User: Which surface does this minibinder cover on its target, a DUF3662 domain-containing protein from Actinomycetota?

Target: MALKNVESRLERLFDRTFAKGLRSHVQPIEIAQRIARELDLAARIGPSSTMAPNDIRIFLSAEDTPRFQGFEQTTIDELAASVREHALQEGYDFVGPVAVQIFEDNSLTMGQVGIRVNFLSGQPQPKLVSIGGGQYNLTERPQVIGRTAESDIMVADPNVSRRHAEIWTTPDGVGLRDLGSTNGTLVNGRRIETVLVRPHDEISIGSQVFRIELA

Starting binder: SKEEKDRRLDYIKNMGYAIFYSAFDNGDRTKEQIEEIIEILKEILDNVELNPFQRFAFRLLYRWFKELLSRM

Backbone model:
């Protein structure tokens, strides 16, 4: 379809009755524009680069919050990616991973949006948590999960390889890679080679089940 | 001209988004109209230069209309 026909197609779709209702609910573009503005206003000169806030909190009315139901995590993930892309284009760096959260604020009326941005050093450290209660702090340095005591994360299970998998943090989540294990590394029941893992994902290594928790 | 092309692109970005958002709130749209909107959104996402936040907003609308269509 040629792009030049888009204008005429838009004009046929436009009706004066639509104009009267355009400002009822919050529009996603308004949220995004507000975030961009707040990032640019709060950016500050750091030691090696201009730094932008990495903690982004979005406040919506009770009437607007349901519009994101079923899409909340996807919206959060994509908006965080857009923030990182904007920062790359503007030459901003972050003090930690970008975190986007949506909150309901009963003091807001339909169509209103609040945006708060903060520099959050000492970000919550992701932890690998077993169903049996073991907890392991994760870092950017890859940690080996394996059966032996030489492993960074020891899993005493005969179905776990000596060097089974490795796990590390990134700005986008927790990386997990199988190291050629005999029984494989599963995420949500599916064998993986390398993936990003999120807090509600279920990781199976041998007979052990793990999740990522942000504490 | 370059100025005229820039004005057309600004029109598509600003007016197109408002039209799509209004159409999403209007429950009277036919299946065929929803399909046309989805096609136009895909064309915009594929062919129009969007900043990261504009791309986010149009992509979210695309998903919302795809979900709406799946229930029709």

Advisor: Binder helices 1 and 2 cover the target's N-terminal helix, around L3, L10 and L13, while helix 3 lies across target P28, I29 and the stretch from F68 to Q89. All structures and binding effects here come from prediction, not laboratory measurement.

User: If the R29Y binder were built, would it beat the starting baseline?

Advisor: Probably not; they are predicted to be even. This loop residue trades packing on target F18 for packing and a hydrogen bond with T17, apparently a fair exchange.

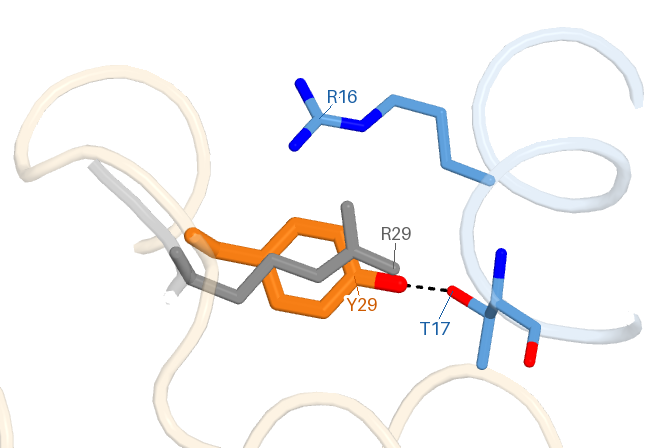
R29Y near target R16 and T17, with the old side chain overlaid in gray, the new one orange and the target blue. Dashes in these pictures mark polar contacts in a single prediction; the text counts only contacts that most of the models share.

User: Would I19M help or hurt?

Advisor: It is predicted to help, and becomes the baseline. On helix 1, methionine keeps target L10 and F14 but leaves L13. Its flexibility may suit this greasy patch, though contacts also shift elsewhere.

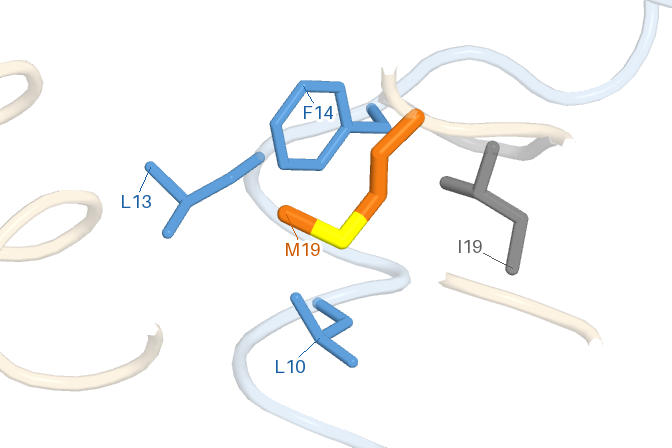
I19M beside target L10, L13 and F14.

User: I only have budget for improvements. Does D28N qualify?

Advisor: It does; computed binding goes up, so it is carried forward. Neither loop residue steadily touches the target. Binder D25 gains packing on target R67, but the cause of the improvement is unclear.

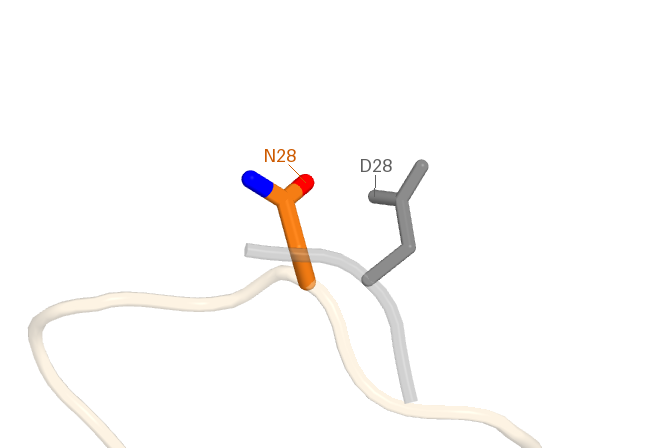
D28N, with no target residue close enough to show.

User: Tighter or looser after R63P?

Advisor: Far looser, in the prediction. Arginine on helix 3 forms a salt bridge with target E78, whereas proline touches only target T74. Lacking a backbone NH, proline probably also disrupts the helix.

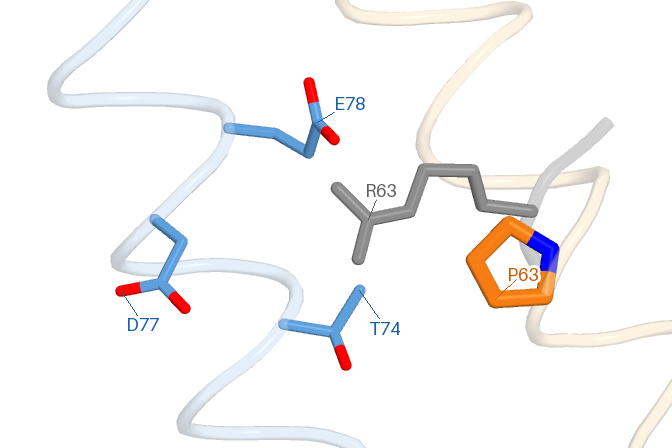
R63P beside target T74, D77 and E78.

User: Is binding gained or reduced with V48M?

Advisor: Predicted binding is reduced. Both side chains reach from a loop to target L3, but binder F20 loses target L10 and F14. The longer residue may unsettle the fit.

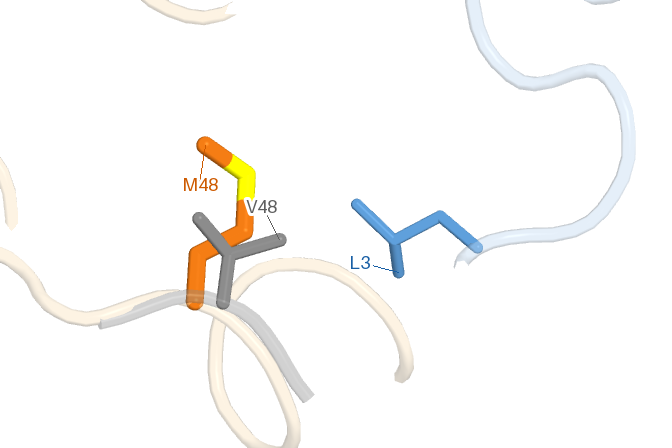
V48M beside target L3.

User: Does R29F/K42E improve recognition?

Advisor: No, modelled recognition worsens. Phenylalanine keeps target F14 but cannot make arginine's hydrogen bond to the target L13 backbone. On helix 2, glutamate gives up lysine's contact with target E150. Either swap could be responsible.

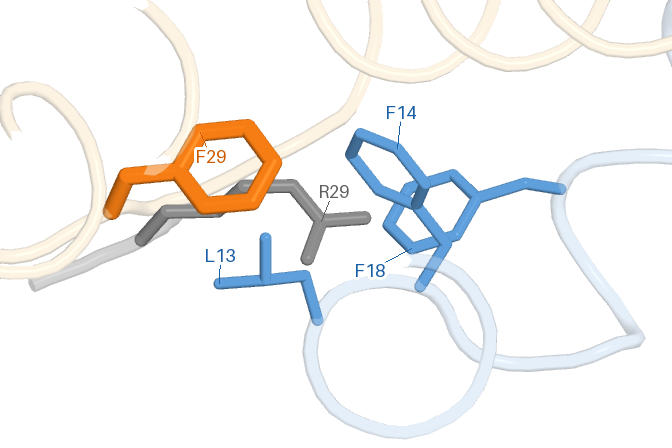
R29F beside target L13, F14 and F18.

User: Would an A18V candidate beat the baseline?

Advisor: Probably not; it is expected to fall short. Both residues touch target L22, but binder R8 and D25 lose packing on the target. Branched valine may sit less comfortably in helix 1.

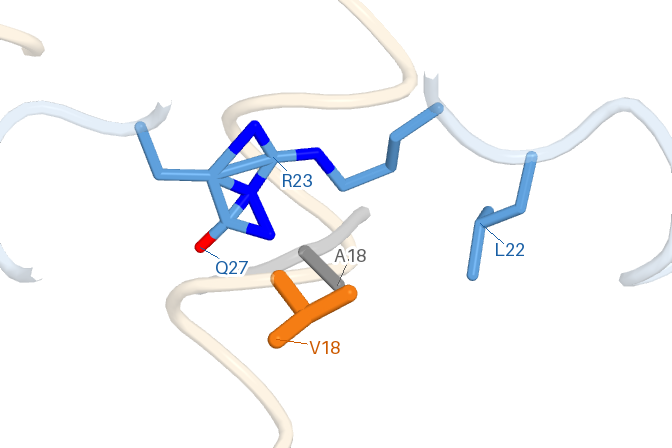
A18V near target L22, R23 and Q27.

User: Does Y21W/P52E help or hurt?

Advisor: It helps in the prediction, and both swaps join the baseline. On helix 1, tryptophan keeps target Q27 and P28 but drops tyrosine's hydrogen bonds to V26 and R67. At the start of helix 3, glutamate keeps target E85, reaches Q89 and hydrogen-bonds to H86. Neither swap can be credited alone.

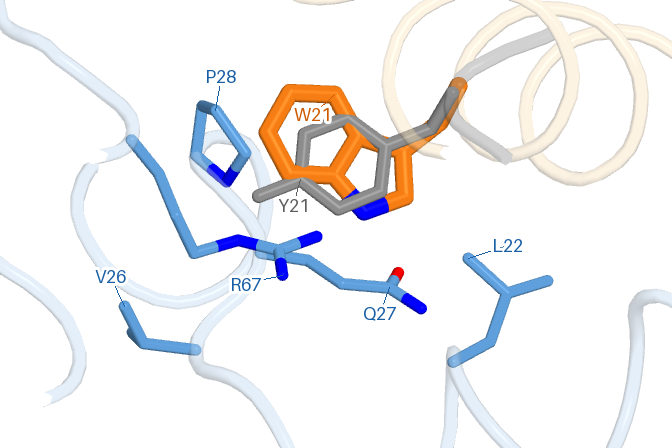
Y21W among target L22, V26, Q27, P28 and R67.

User: Does W21S/R63H earn a place in my budget?

Advisor: It doesn't; computed binding goes down. Serine touches target L22 instead of Q27 and P28, while histidine replaces the salt bridge to target E78 with a hydrogen bond. Both losses plausibly matter.

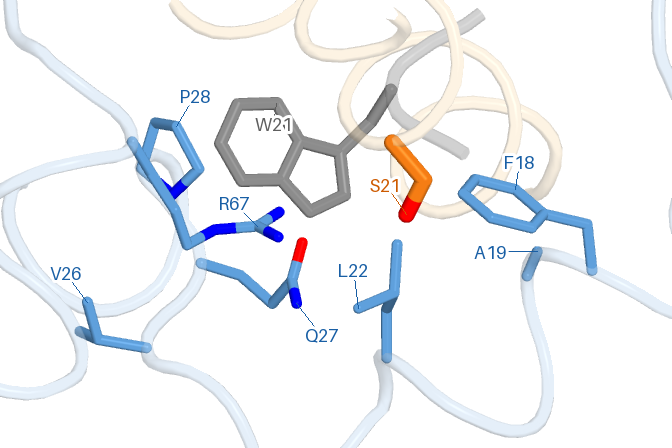
W21S near target L22, Q27, P28 and R67.

User: Is binding tighter or looser with K13R?

Advisor: Neither, by the prediction, so the baseline stands. Both helix 1 residues are positive, and neither holds a steady target contact here.

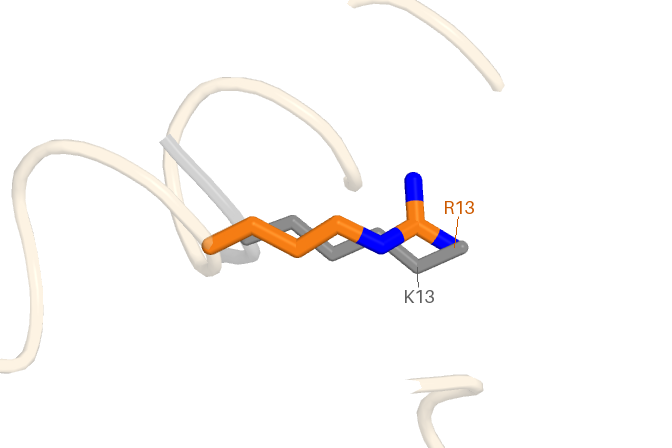
K13R, with no target residue within drawing range.

User: Do I gain or lose binding with E36R?

Advisor: Neither; predicted binding is unchanged. This helix 2 position keeps target L13 but loses salt bridges to R9 and R12, suggesting those charge pairs contribute little.

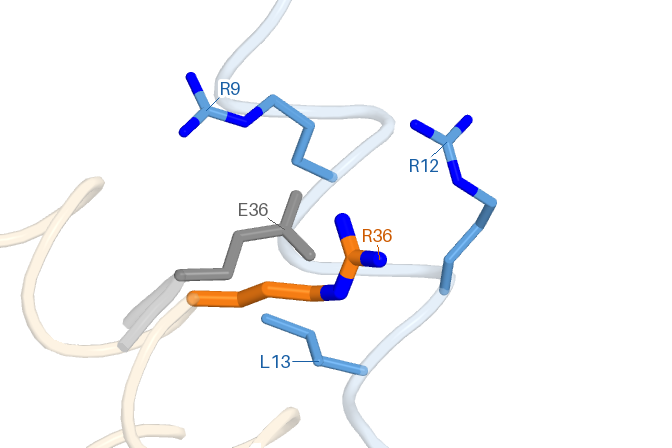
E36R beside target R9, R12 and L13.

User: Does D46E confer better recognition?

Advisor: No; modelled recognition is unaffected. On helix 2, glutamate retains target T148 but loses aspartate's hydrogen bond to A149 and salt bridge to R162. These target contacts seem dispensable.

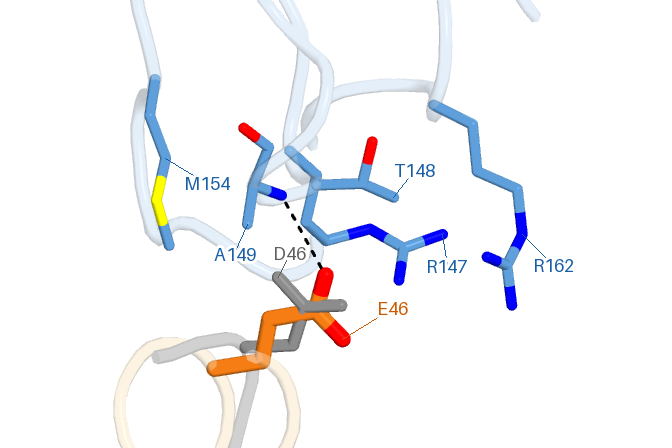
D46E near target T148, A149 and R162.

User: Suppose S22W/W64I were built. Would it outdo the baseline?

Advisor: Probably not; a tie is predicted. The new tryptophan on helix 1 adds target F14 to serine's F18 contact. Isoleucine on helix 3 keeps target F71 but loses F68, T74 and a hydrogen bond to T75. Gain and loss may cancel.

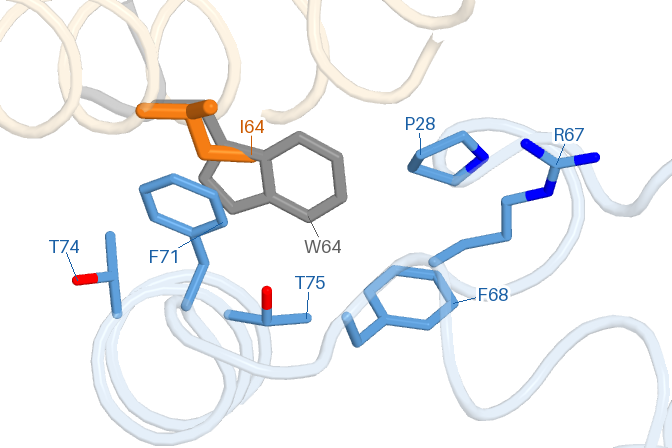
W64I near target F68, F71, T74 and T75.

User: Would going back with M19I help or hurt?

Advisor: Neither, the prediction says, and methionine stays. Both residues now touch target L10 and F14, so methionine's earlier advantage may depend on the surrounding sequence, or be less firm than it seemed.

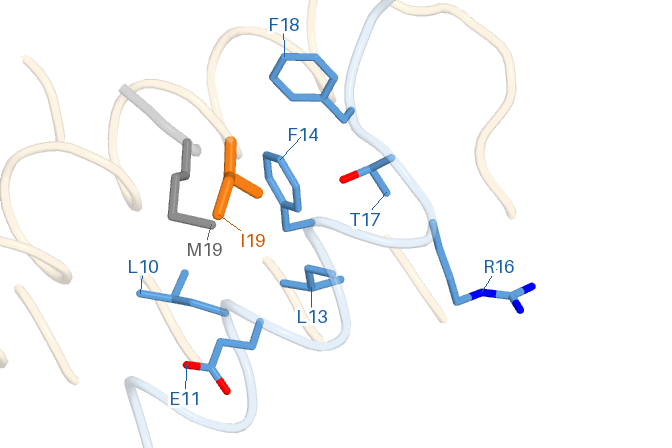
M19I near target L10, L13, F14 and F18.

User: Does F24K qualify for my budget?

Advisor: It does; predicted binding rises sharply, making this the baseline. On helix 1, lysine keeps phenylalanine's contact with target F71 and adds a hydrogen bond to the target P66 backbone. A greasy stem with a polar tip may suit this spot, though contacts also rearrange along the helix.

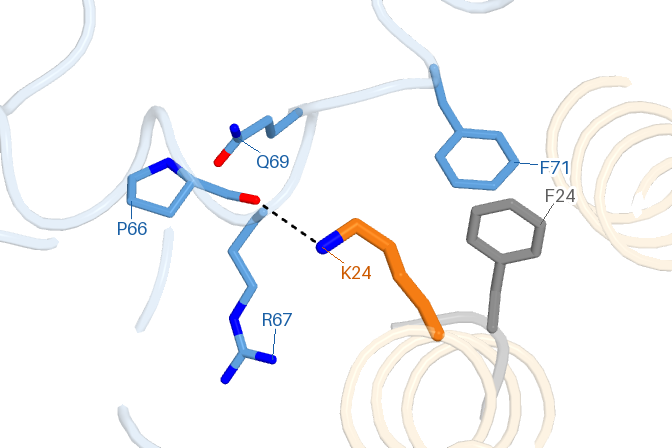
F24K, old binder overlaid on the new pose, near target P66, R67, Q69 and F71.

User: Tighter or looser after L9Y?

Advisor: Neither, as modelled. Both helix 1 residues rest against target L3, and the ring seems to add nothing useful.

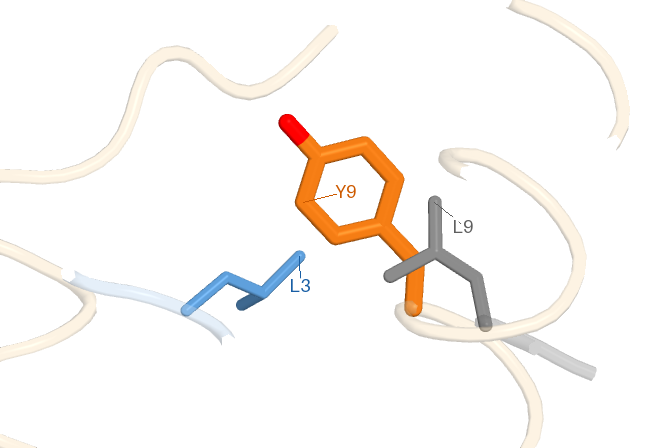
L9Y beside target L3.

User: Is binding gained or reduced with A18L?

Advisor: Greatly reduced, in the prediction. Alanine only grazes target F14 and L22. Leucine meets target R23 instead, and binder K5 and R8 come off target L3. As with valine, extra bulk probably disturbs how helix 1 sits.

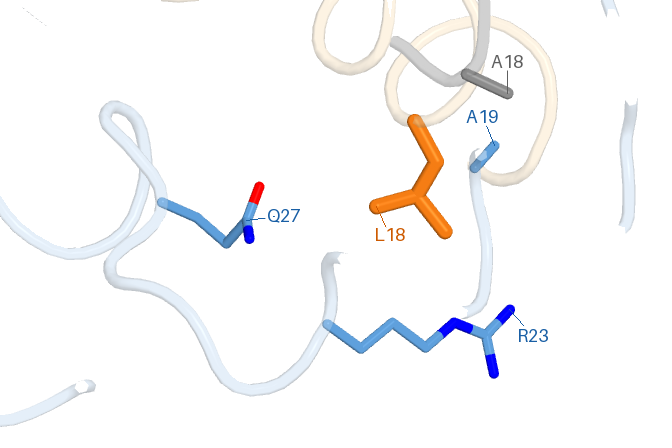
A18L, old binder overlaid on the new pose, near target A19, R23 and Q27.

User: Does L9P/I12V improve recognition?

Advisor: No, computed recognition is much worse. Position 9 leaves target L3 and merely brushes E7, while position 12 loses its hold on target E7. Proline likely distorts helix 1, but the shorter valine could share the blame.

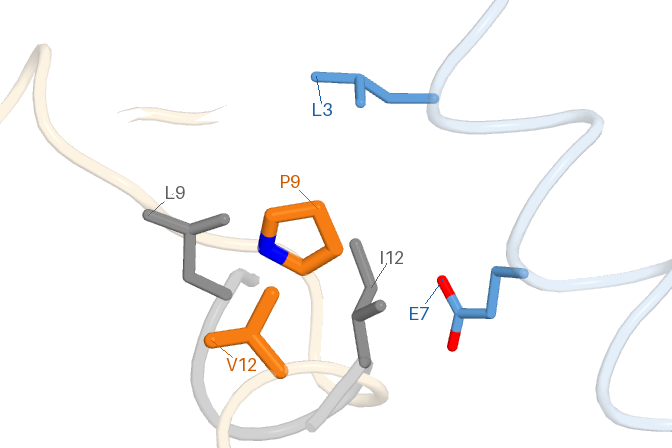
L9P/I12V, old binder overlaid on the new pose, near target L3 and E7.

User: Which candidate is best overall?

Advisor: The one carrying I19M/Y21W/F24K/D28N/P52E, predicted to bind far better than the start, with a confidently modelled interface.

Its sequence: SKEEKDRRLDYIKNMGYAMFWSAKDNGNRTKEQIEEIIEILKEILDNVELNEFQRFAFRLLYRWFKELLSRM

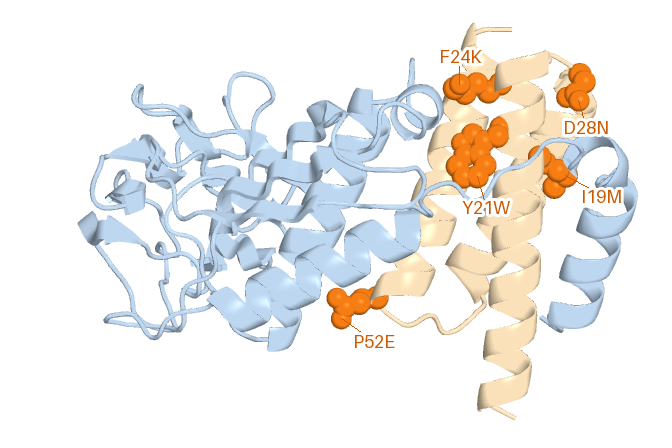
The final complex, with the target pale blue, the binder pale orange and the changed side chains as orange spheres.

User: What does this target want from a binder?

Advisor: The predictions favor hydrophobic side chains at binder 15, 19 and 40 against the target patch around L10, and at 53, 56 and 60 around target P28 and I29. They favor lysine at binder 24, reaching the target P66 backbone, and arginine at 63, facing target E78. On the binder, alanine suits 18, valine suits 48 and asparagine suits 28, while W21 and E52 are supported as a pair.

They argue against bulk at binder 18, methionine at 48 and proline within the contacting helices. Salt bridges from binder 36 and 46 appear optional.